Student: An arginine on one of the target's loops stands out at this site, close to strands and a helix rich in hydrophobic side chains. The target is the chemotaxis protein CheW from Bacillota, and the binder is a helical minibinder of 93 residues.

Target: MSENTALATVMATDDLSNRFLTFAIEDTIYGISLVNVLEIIGIQSITAVPNIPSHVKGLINLRGKVVPVIDTRLKMNKSERPYDDLTCIIVIDIQDMHIGLIVDSVSEVISVDLNKAAVPPKTYVQENQFLSSVVQRENHTVLNIDLEKFLATDLRPY

Starting binder: SSDEEMNELMHSSSKFPPGSLQYIAGQVLLHRLQRKARRGEFTAEDEDVLARLLVVLGFSEENARRMMEVLGLTAEQRRRVTRLFRRYYREAQ

Predicted complex (target, then binder):
Amino acid sequence: MSENTALATVMATDDLSNRFLTFAIEDTIYGISLVNVLEIIGIQSITAVPNIPSHVKGLINLRGKVVPVIDTRLKMNKSERPYDDLTCIIVIDIQDMHIGLIVDSVSEVISVDLNKAAVPPKTYVQENQFLSSVVQRENHTVLNIDLEKFLATDLRPY
Amino acid sequence: SSDEEMNELMHSSSKFPPGSLQYIAGQVLLHRLQRKARRGEFTAEDEDVLARLLVVLGFSEENARRMMEVLGLTAEQRRRVTRLFRRYYREAQ
């Protein structure tokens, strides 16, 4: 996608209902609905908290708000890797909670024609029960995540 | 860090709130431009895109110049982008 095409997206005024933020984990591109996305920030200092699941890396301070951050690789049972200058935290709002998702990199904002989105193949569902749909792009496939399914165990009261 | 500065400057300078399409798409574009600047791959087309983006997002000239510094543009690049920003700002009035 050219930078001029990306600029046109910034100039758009339509709503969020069919828009997804895409990001990379390893060689796979995932998407999450823009209705849940608040902002994208670079990796910053994470305050470790004892006695929490390993995929919950700790807390960040975002303009005075304490936001827990989840390593998406670890949540997906993938190998952890050192964070670098491509690493981003996607801050989401879900069930009135702010959560940061650490991802390998952010890719683009896309529009999804939900009439053309495919049901995930059974092999993907068996390994990725959090997928809501699959969208074929010209050069790659986007695996859209149902955030409530993906984060179900993280959203429970302690 | 420069990533923290970019995020805070976006938050304080954008006329669009977090959660809006314009804010999120603008952040995606700023991250791409930052990567290009870090790699020494920032072209004249990228200068034009950055100037237009900062106008669309409602940055003041002062905050636009701060963003250029945070992105790591050279002095020459910052001069050219500032000139473009001023032109597009006037056209948007």
């Amino acid at each position: 996608m050219s930078e001029n095409t990306a600029l046109a997206t910034v100039m758009a005024t339509d709503d969020l209902s069919n828009r997804f933020l895409t990001f990379a984990i390893e060689d796979t591109i995932y998407g999450i609905s823009l209705v849940n996305v608040l902002e994208i920030i670079g990796i910053q200092s994470i305050t470790a908290v004892p006695n929490i699941p390993s995929h919950v890396k700790g807390l960040i301070n975002l303009r005075g708000k304490v936001v827990p951050v989840i390593d998406t690789r670890l949540k997906m049972n993938k190998s952890e890797r050192p964070y670098d200058d491509l690493t981003c935290i996607i801050v989401i709002d879900i069930q009135d909670m702010h959560i940061g998702l650490i991802v390998d990199s952010v890719s683009e904002v896309i529009s999804v024609d939900l009439n053309k989105a495919a049901v995930p193949p059974k092999t993907y569902v068996q390994e990725n029960q959090f997928l809501s749909s699959v969208v074929q792009r010209e050069n790659h496939t986007v695996l859209n995540i149902d955030l409530e399914k993906f984060l179900a165990t993280d959203l429970r009261p302690y | 860090s420069s990533d923290e500065e970019m995020n805070e400057l976006m938050h304080s300078s954008s006329k669009f709130p977090p959660g809006s399409l314009q804010y999120i798409a603008g952040q995606v574009l700023l991250h791409r431009l930052q990567r290009k600047a870090r790699r020494g791959e920032f072209t004249a087309e990228d200068e034009d895109v950055l100037a237009r983006l900062l106008v669309v997002l409602g940055f003041s000239e002062e905050n636009a110049r701060r963003m250029m510094e945070v992105l790591g543009l050279t002095a020459e690049q910052r001069r050219r982008v500032t000139r473009l920003f001023r032109r597009y700002y006037r056209e948007a009035q």

Tutor: That arginine is the target's R63. Every structure and outcome we discuss is a computed estimate, and none has been measured. Replacements are always in the binder, and each design is compared with the working design, the best so far.

Student: The first design has E8Q, V28I and R38Y. E8 forms a salt bridge with target R63, V28 grazes the target around I40 and V109, and R38 brushes target D85. Do these strengthen the predicted hold?

Tutor: No, predicted binding gets much weaker, and no reliable pose emerges. Lost charge pairing or crowding by isoleucine could be responsible, but the effects can't be separated.

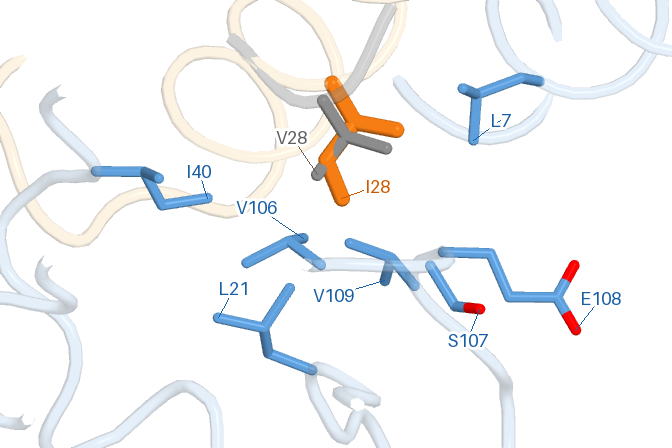
V28I near target L21, I40 and V109, with the old side chain gray, the new one orange and target residues blue. Only one of the repeated predictions is pictured each time, with dashes for its possible hydrogen bonds; the text follows the consensus of the predictions, so the two can differ.

Student: Would R32K, R35Q and R39Q be a step backward? R32 hydrogen-bonds to the backbone of target S107, R35 rests on target L86, and R39 just reaches it.

Tutor: Yes, modelled binding worsens sharply, leaving the pose uncertain. Removing positive charge near the target's acidic residues may contribute.

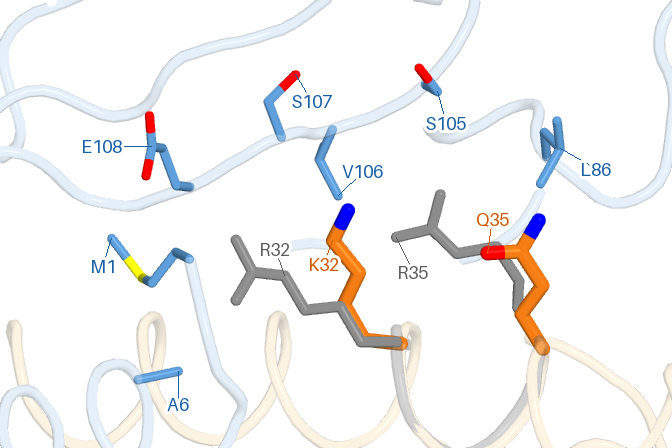
R32K and R35Q, overlaid on the earlier pose, near target L86 and S107.

Student: A25 sits against target T9 and V10, and L53 against target L7 and V10. Is predicted binding lower or higher after A25V and L53A?

Tutor: Lower. V25 contacts target V10 and V109, A53 hardly reaches target L7, and the binder's Q22 loses its hydrogen bond to the backbone of target A12. Adding bulk in one place while removing it in another probably unsettles the target's helix.

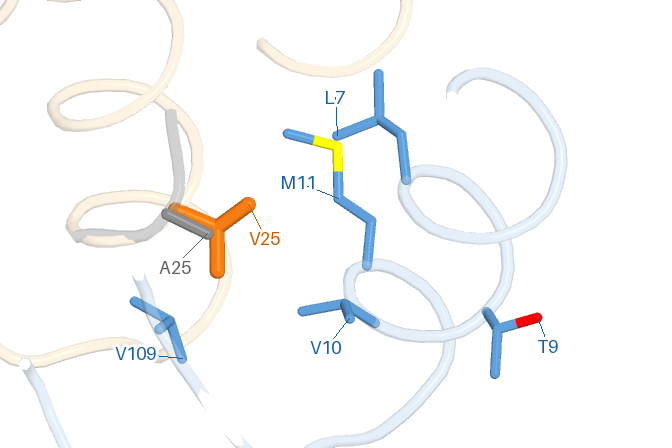
A25V with target T9, V10 and V109.

Student: H11 lies against target R63 and hydrogen-bonds to it. Does H11W, with A25L at the spot beside target T9 and V10, strengthen binding?

Tutor: No, it is predicted to be far weaker. W11 still touches R63, but without the hydrogen bond. L25 meets target V10 and V109, while the binder's L53 loses V10, so leucine may be wedging that helix away.

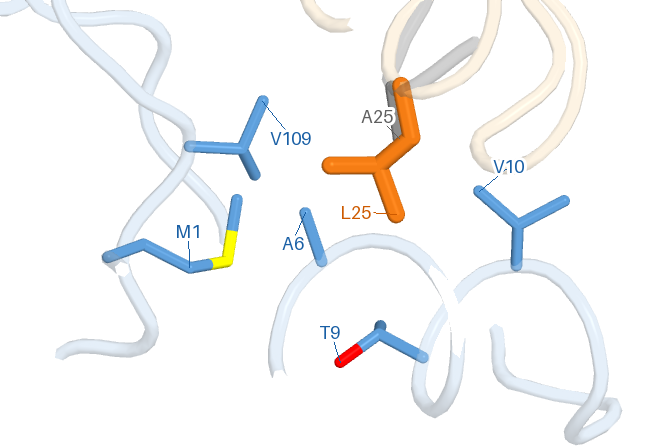
A25L with target T9, V10 and V109.

Student: Q27 lies on target E39 and I40, bonding to the I40 backbone, and L29 covers target E3, A6 and L7. Would Q27I and L29E set the binder back?

Tutor: Yes, a long way in the prediction, with no dependable pose. Isoleucine's side chain can't hydrogen-bond, and glutamate brings a negative charge to a greasy patch beside an acid. Either could hurt.

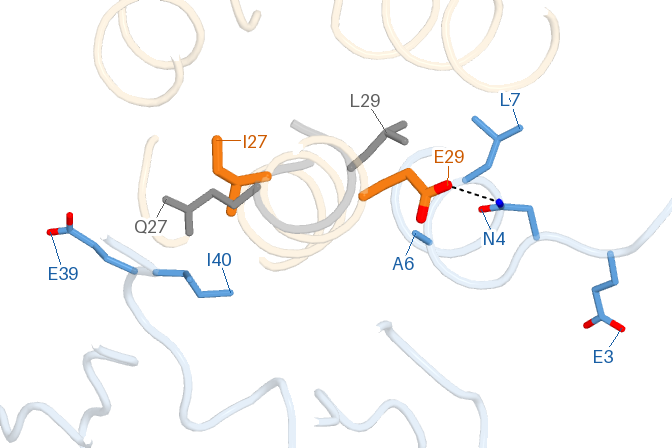
L29E and Q27I with target E3, A6, L7, E39 and I40.

Student: V28 lightly touches target L21, I40 and V109, and L57 skims target V10. Where does binding go after V28T and L57E?

Tutor: Much lower, as computed, and the binder has no convincing placement. Both replacements add polarity beside hydrophobic residues, so even light contacts may need to stay nonpolar.

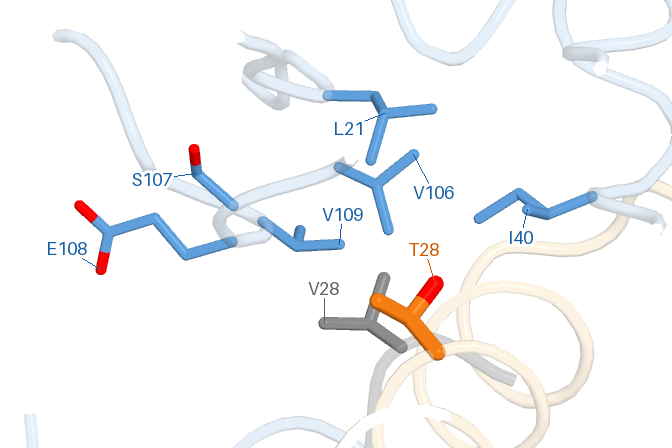
V28T, overlaid on the earlier pose, near target L21, I40 and V109.

Student: P18 brushes target L38 and E39. Does P18S tighten the hold when paired with A25L, again beside target T9 and V10?

Tutor: No, predicted binding weakens. S18 only skims L38, and L25 trades T9 and V10 for target V109. The binder's L53 loses V10 again, which suggests that leucine is too large at 25.

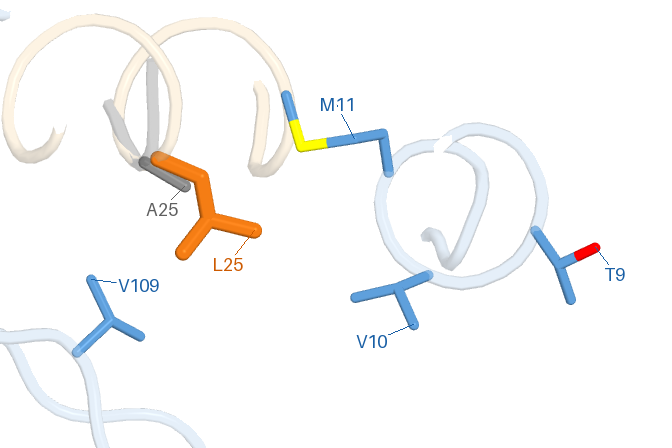
A25L near target T9, V10 and V109.

Student: Would A25G, K36N and E45D be a step backward? Besides A25's contacts with target T9 and V10, K36 pairs with target E3, and E45 grazes target N4.

Tutor: Yes, a large one by prediction, and the pose becomes unreliable. Glycine removes a packing methyl group and tends to destabilize helices, while asparagine gives up the charge pair. Both are plausible causes.

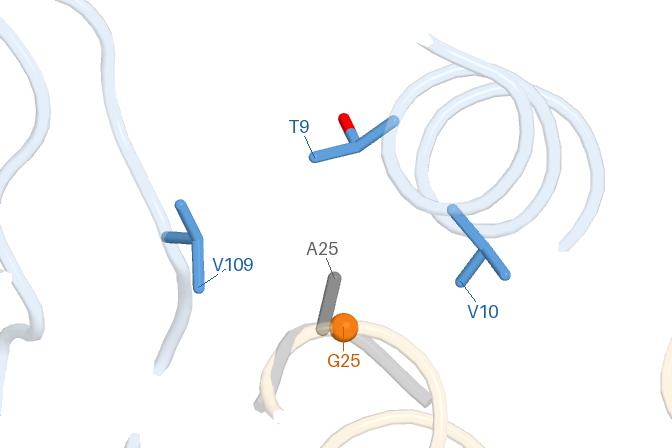
A25G, overlaid on the earlier pose, near target T9, V10 and V109.

Student: N7 rests on target I41, and Q34 has no lasting target contact. Is binding lower or higher after N7Q and Q34R?

Tutor: Higher in the model, so this becomes the working design. Q7 keeps I41, and R34 just reaches target D85. The contacts explain little, though glutamine suits helices better than asparagine does, and arginine complements an acid.

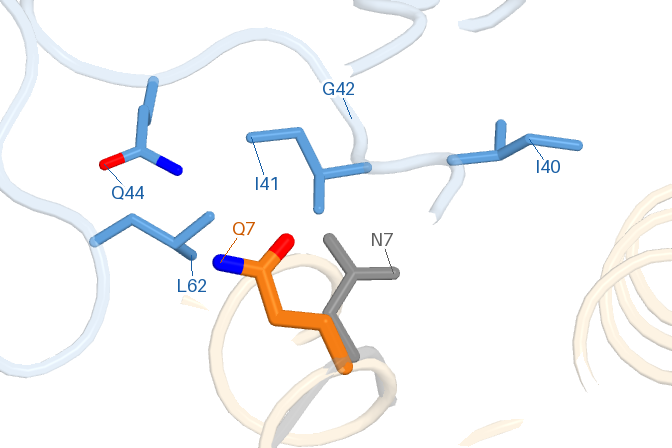
N7Q with target I40, I41 and G42.

Student: A25 still faces target T9 and V10, and L29 target E3, A6 and L7. Do A25Y and L29M strengthen the grip?

Tutor: No, it is expected to weaken. Y25 spreads over target A6, L7, V10 and V109, but M29 keeps only E3, and the binder's E8 loses target R63. The ring seems to rearrange the interface, and touching more residues needn't mean fitting better.

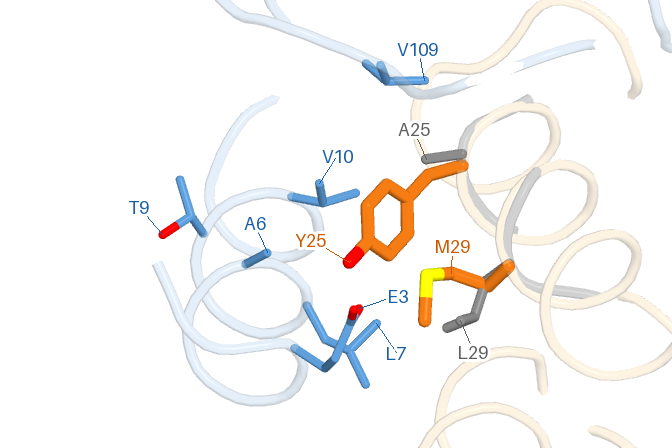
A25Y and L29M with target E3, A6, L7, V10 and V109.

Student: Q7 lies on target I41, and R32 now bonds to the backbone of target M1 and pairs with target E3. Would Q7M and R32K be a setback?

Tutor: Yes, predicted binding worsens greatly. M7 stays on I41, K32 switches to the backbone of target S107, and the binder's E8 loses its salt bridge to target R63. Losing polar contacts may matter, but neither replacement can be singled out.

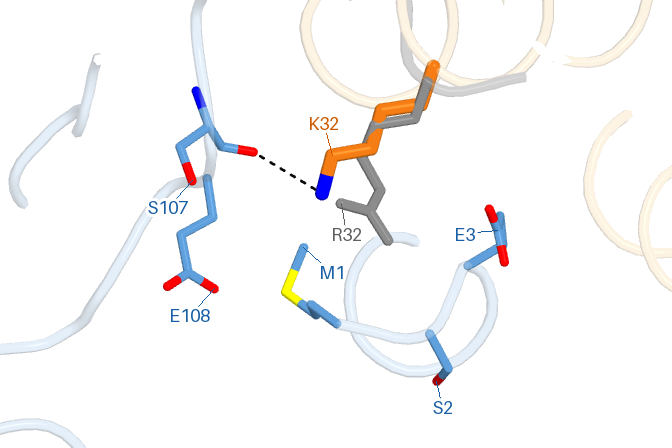
R32K with target M1, E3 and S107.

Student: E4 only grazes target Q44, and R35 leans on target L86. Which way does binding move after E4V and R35H?

Tutor: Up, by prediction, and both are carried forward. V4 and H35 keep much the same contacts, while the binder's V28 settles against target E108. Compact side chains may sit more easily here, though the contacts don't establish that.

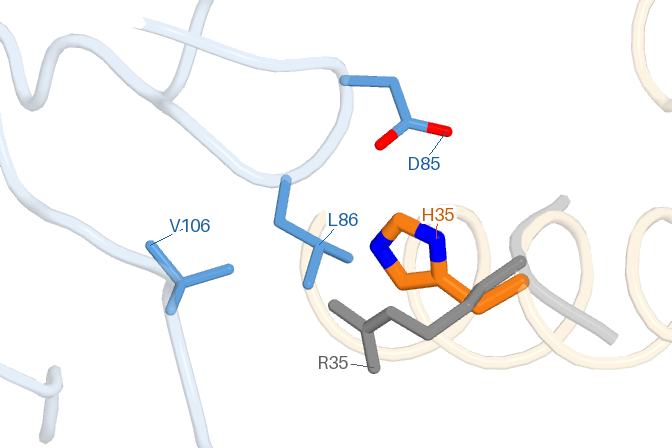
R35H with target D85, L86 and V106.

Student: Q22 touches target V10 and bonds to the backbone of target A12, H31 lies on target I40, and L53 on target L7 and V10. Do Q22W, H31V and L53F improve the hold?

Tutor: No, modelled binding is far weaker, without a trustworthy pose. The aromatic rings may crowd the target's helix, and valine may be too short to replace histidine.

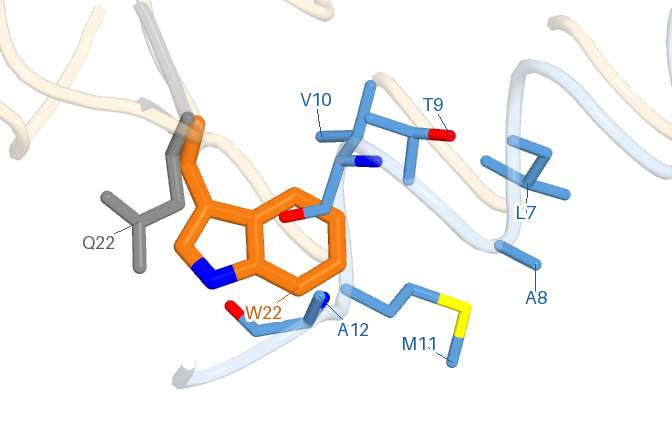
Q22W, overlaid on the earlier pose, near target V10, M11 and A12.

Student: Would Q27N and L53F be a step backward? Q27 holds target E39 and I40, and L53 covers target L7 and V10.

Tutor: Yes, predicted binding worsens. N27 keeps the bond to the I40 backbone but loses E39, and F53 has no stable target contact. Asparagine is probably a little short, and the ring apparently can't take leucine's place.

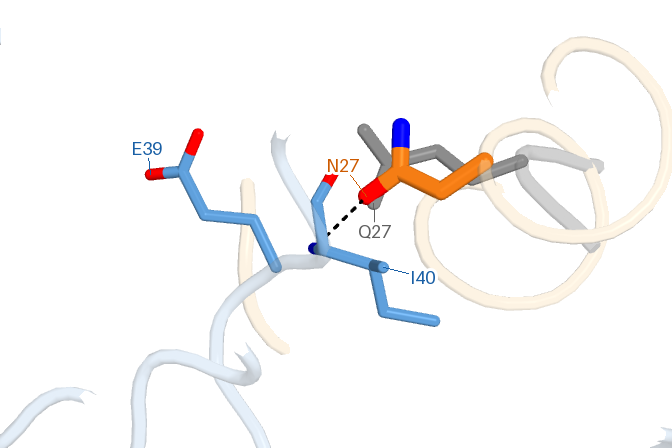
Q27N with target E39 and I40.

Student: K36 has its salt bridge to target E3. Is binding lower or higher after K36E, together with L53I beside target L7 and V10?

Tutor: Much lower, as modelled. E36 loses contact, I53 shifts to target A8, and the binder's L29 and R32 let go of target E3 and M1 respectively. Charge repulsion and altered branching could both displace the target's N-terminal stretch.

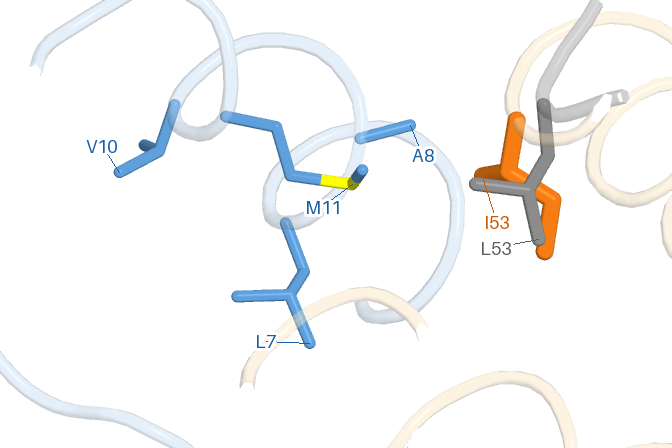
L53I with target L7, A8 and V10.

Student: D3 rests on target G42, R32 engages target M1 and E3, and R80 makes no sustained contact. Do D3N, R32K and R80E strengthen binding?

Tutor: Yes, in the prediction, and this becomes the working design. N3 keeps G42 and adds a hydrogen bond to the backbone of target I43, K32 bonds to the backbone of target S107, and E80 stays clear. Asparagine can donate a hydrogen bond where aspartate cannot, which may help. R32K has now accompanied both gains and losses, so its own effect is unclear.

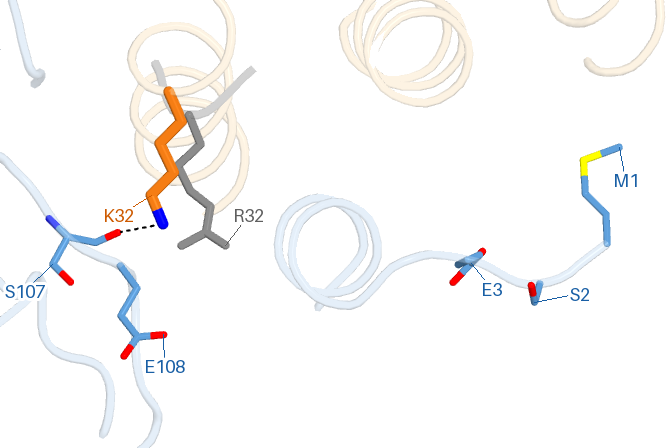
R32K with target M1, E3 and S107.

Student: Y23 lies on target E39, K32 bonds to target S107, and H35 touches target L86 while bonding to target D85. Would Y23F, K32H and H35F cost the binder?

Tutor: Yes, heavily by prediction, and no pose is convincing. The phenylalanines remove polar groups beside acids, and histidine may not reach as far as lysine.

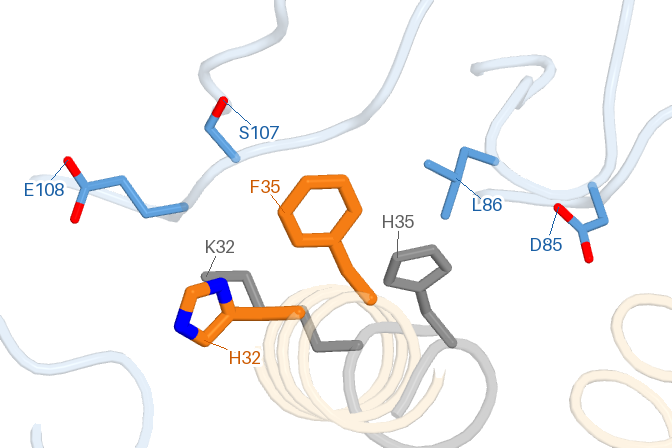
K32H and H35F with target D85, L86 and S107.

Student: L21 sits against target A12 and R19, and R52 against target L7. Is binding lower or higher after L21G and R52F?

Tutor: Far lower, as computed. F52 still meets L7, but G21 only skims target L16 and L34, and the binder's N3 loses its bond to target I43. Glycine probably leaves a gap and loosens the start of its helix.

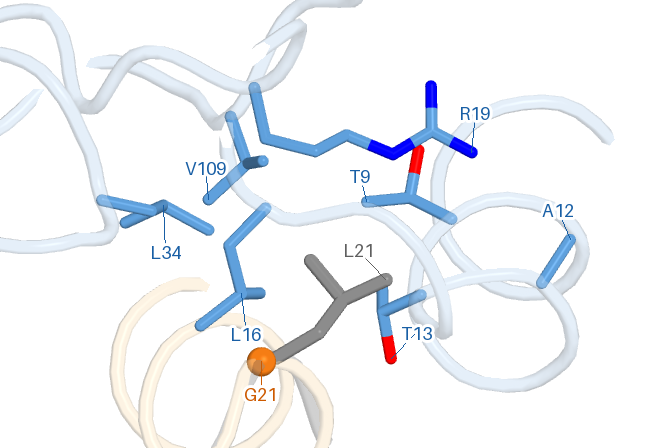
L21G near target A12, L16, R19 and L34.

Student: Which design is best overall?

Tutor: The one carrying D3N, E4V, N7Q, R32K, Q34R, R35H and R80E. It has a confidently modelled interface and is predicted to bind far better than the start.

Its sequence is: SSNVEMQELMHSSSKFPPGSLQYIAGQVLLHKLRHKARRGEFTAEDEDVLARLLVVLGFSEENARRMMEVLGLTAEQRREVTRLFRRYYREAQ

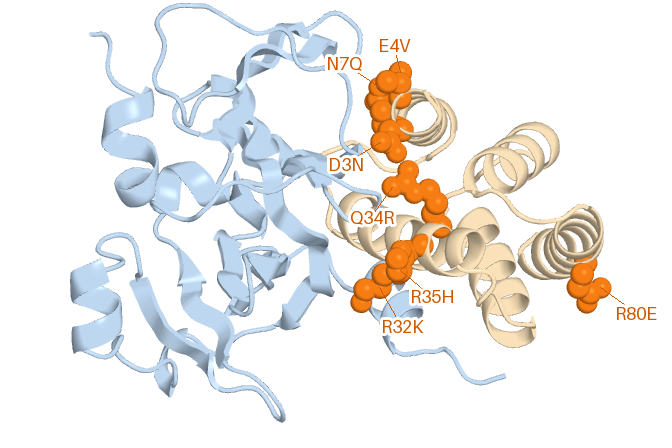
The whole final complex, with the target pale blue, the binder pale orange and the changed side chains as orange spheres.

Student: So what does this target want from a binder?

Tutor: The predictions favor close nonpolar packing on the target's helix from A6 to M11, supplied by the binder's A25, L29, L53 and V56. Alanine at 25 and leucine at 53 fare better than every alternative tried, although those always came with other replacements. The binder's L21 covers target A12 and R19, and its I24 covers target L34 and V37.

They also favor hydrogen bonds to the target's backbone: N3 to I43, G19 to L38, Q27 to I40 and K32 to S107. Target R63 is met by the binder's H11, with no salt bridge from E8 in the best design. Target D85 suits donors and positive charge, here the binder's H35 and R38.

The things to avoid, by these predictions, are extra bulk against the target's helix, glycine in the binder's main contact helix, acids near target E3 or the hydrophobic patch, and nonpolar replacements for side chains that make hydrogen bonds.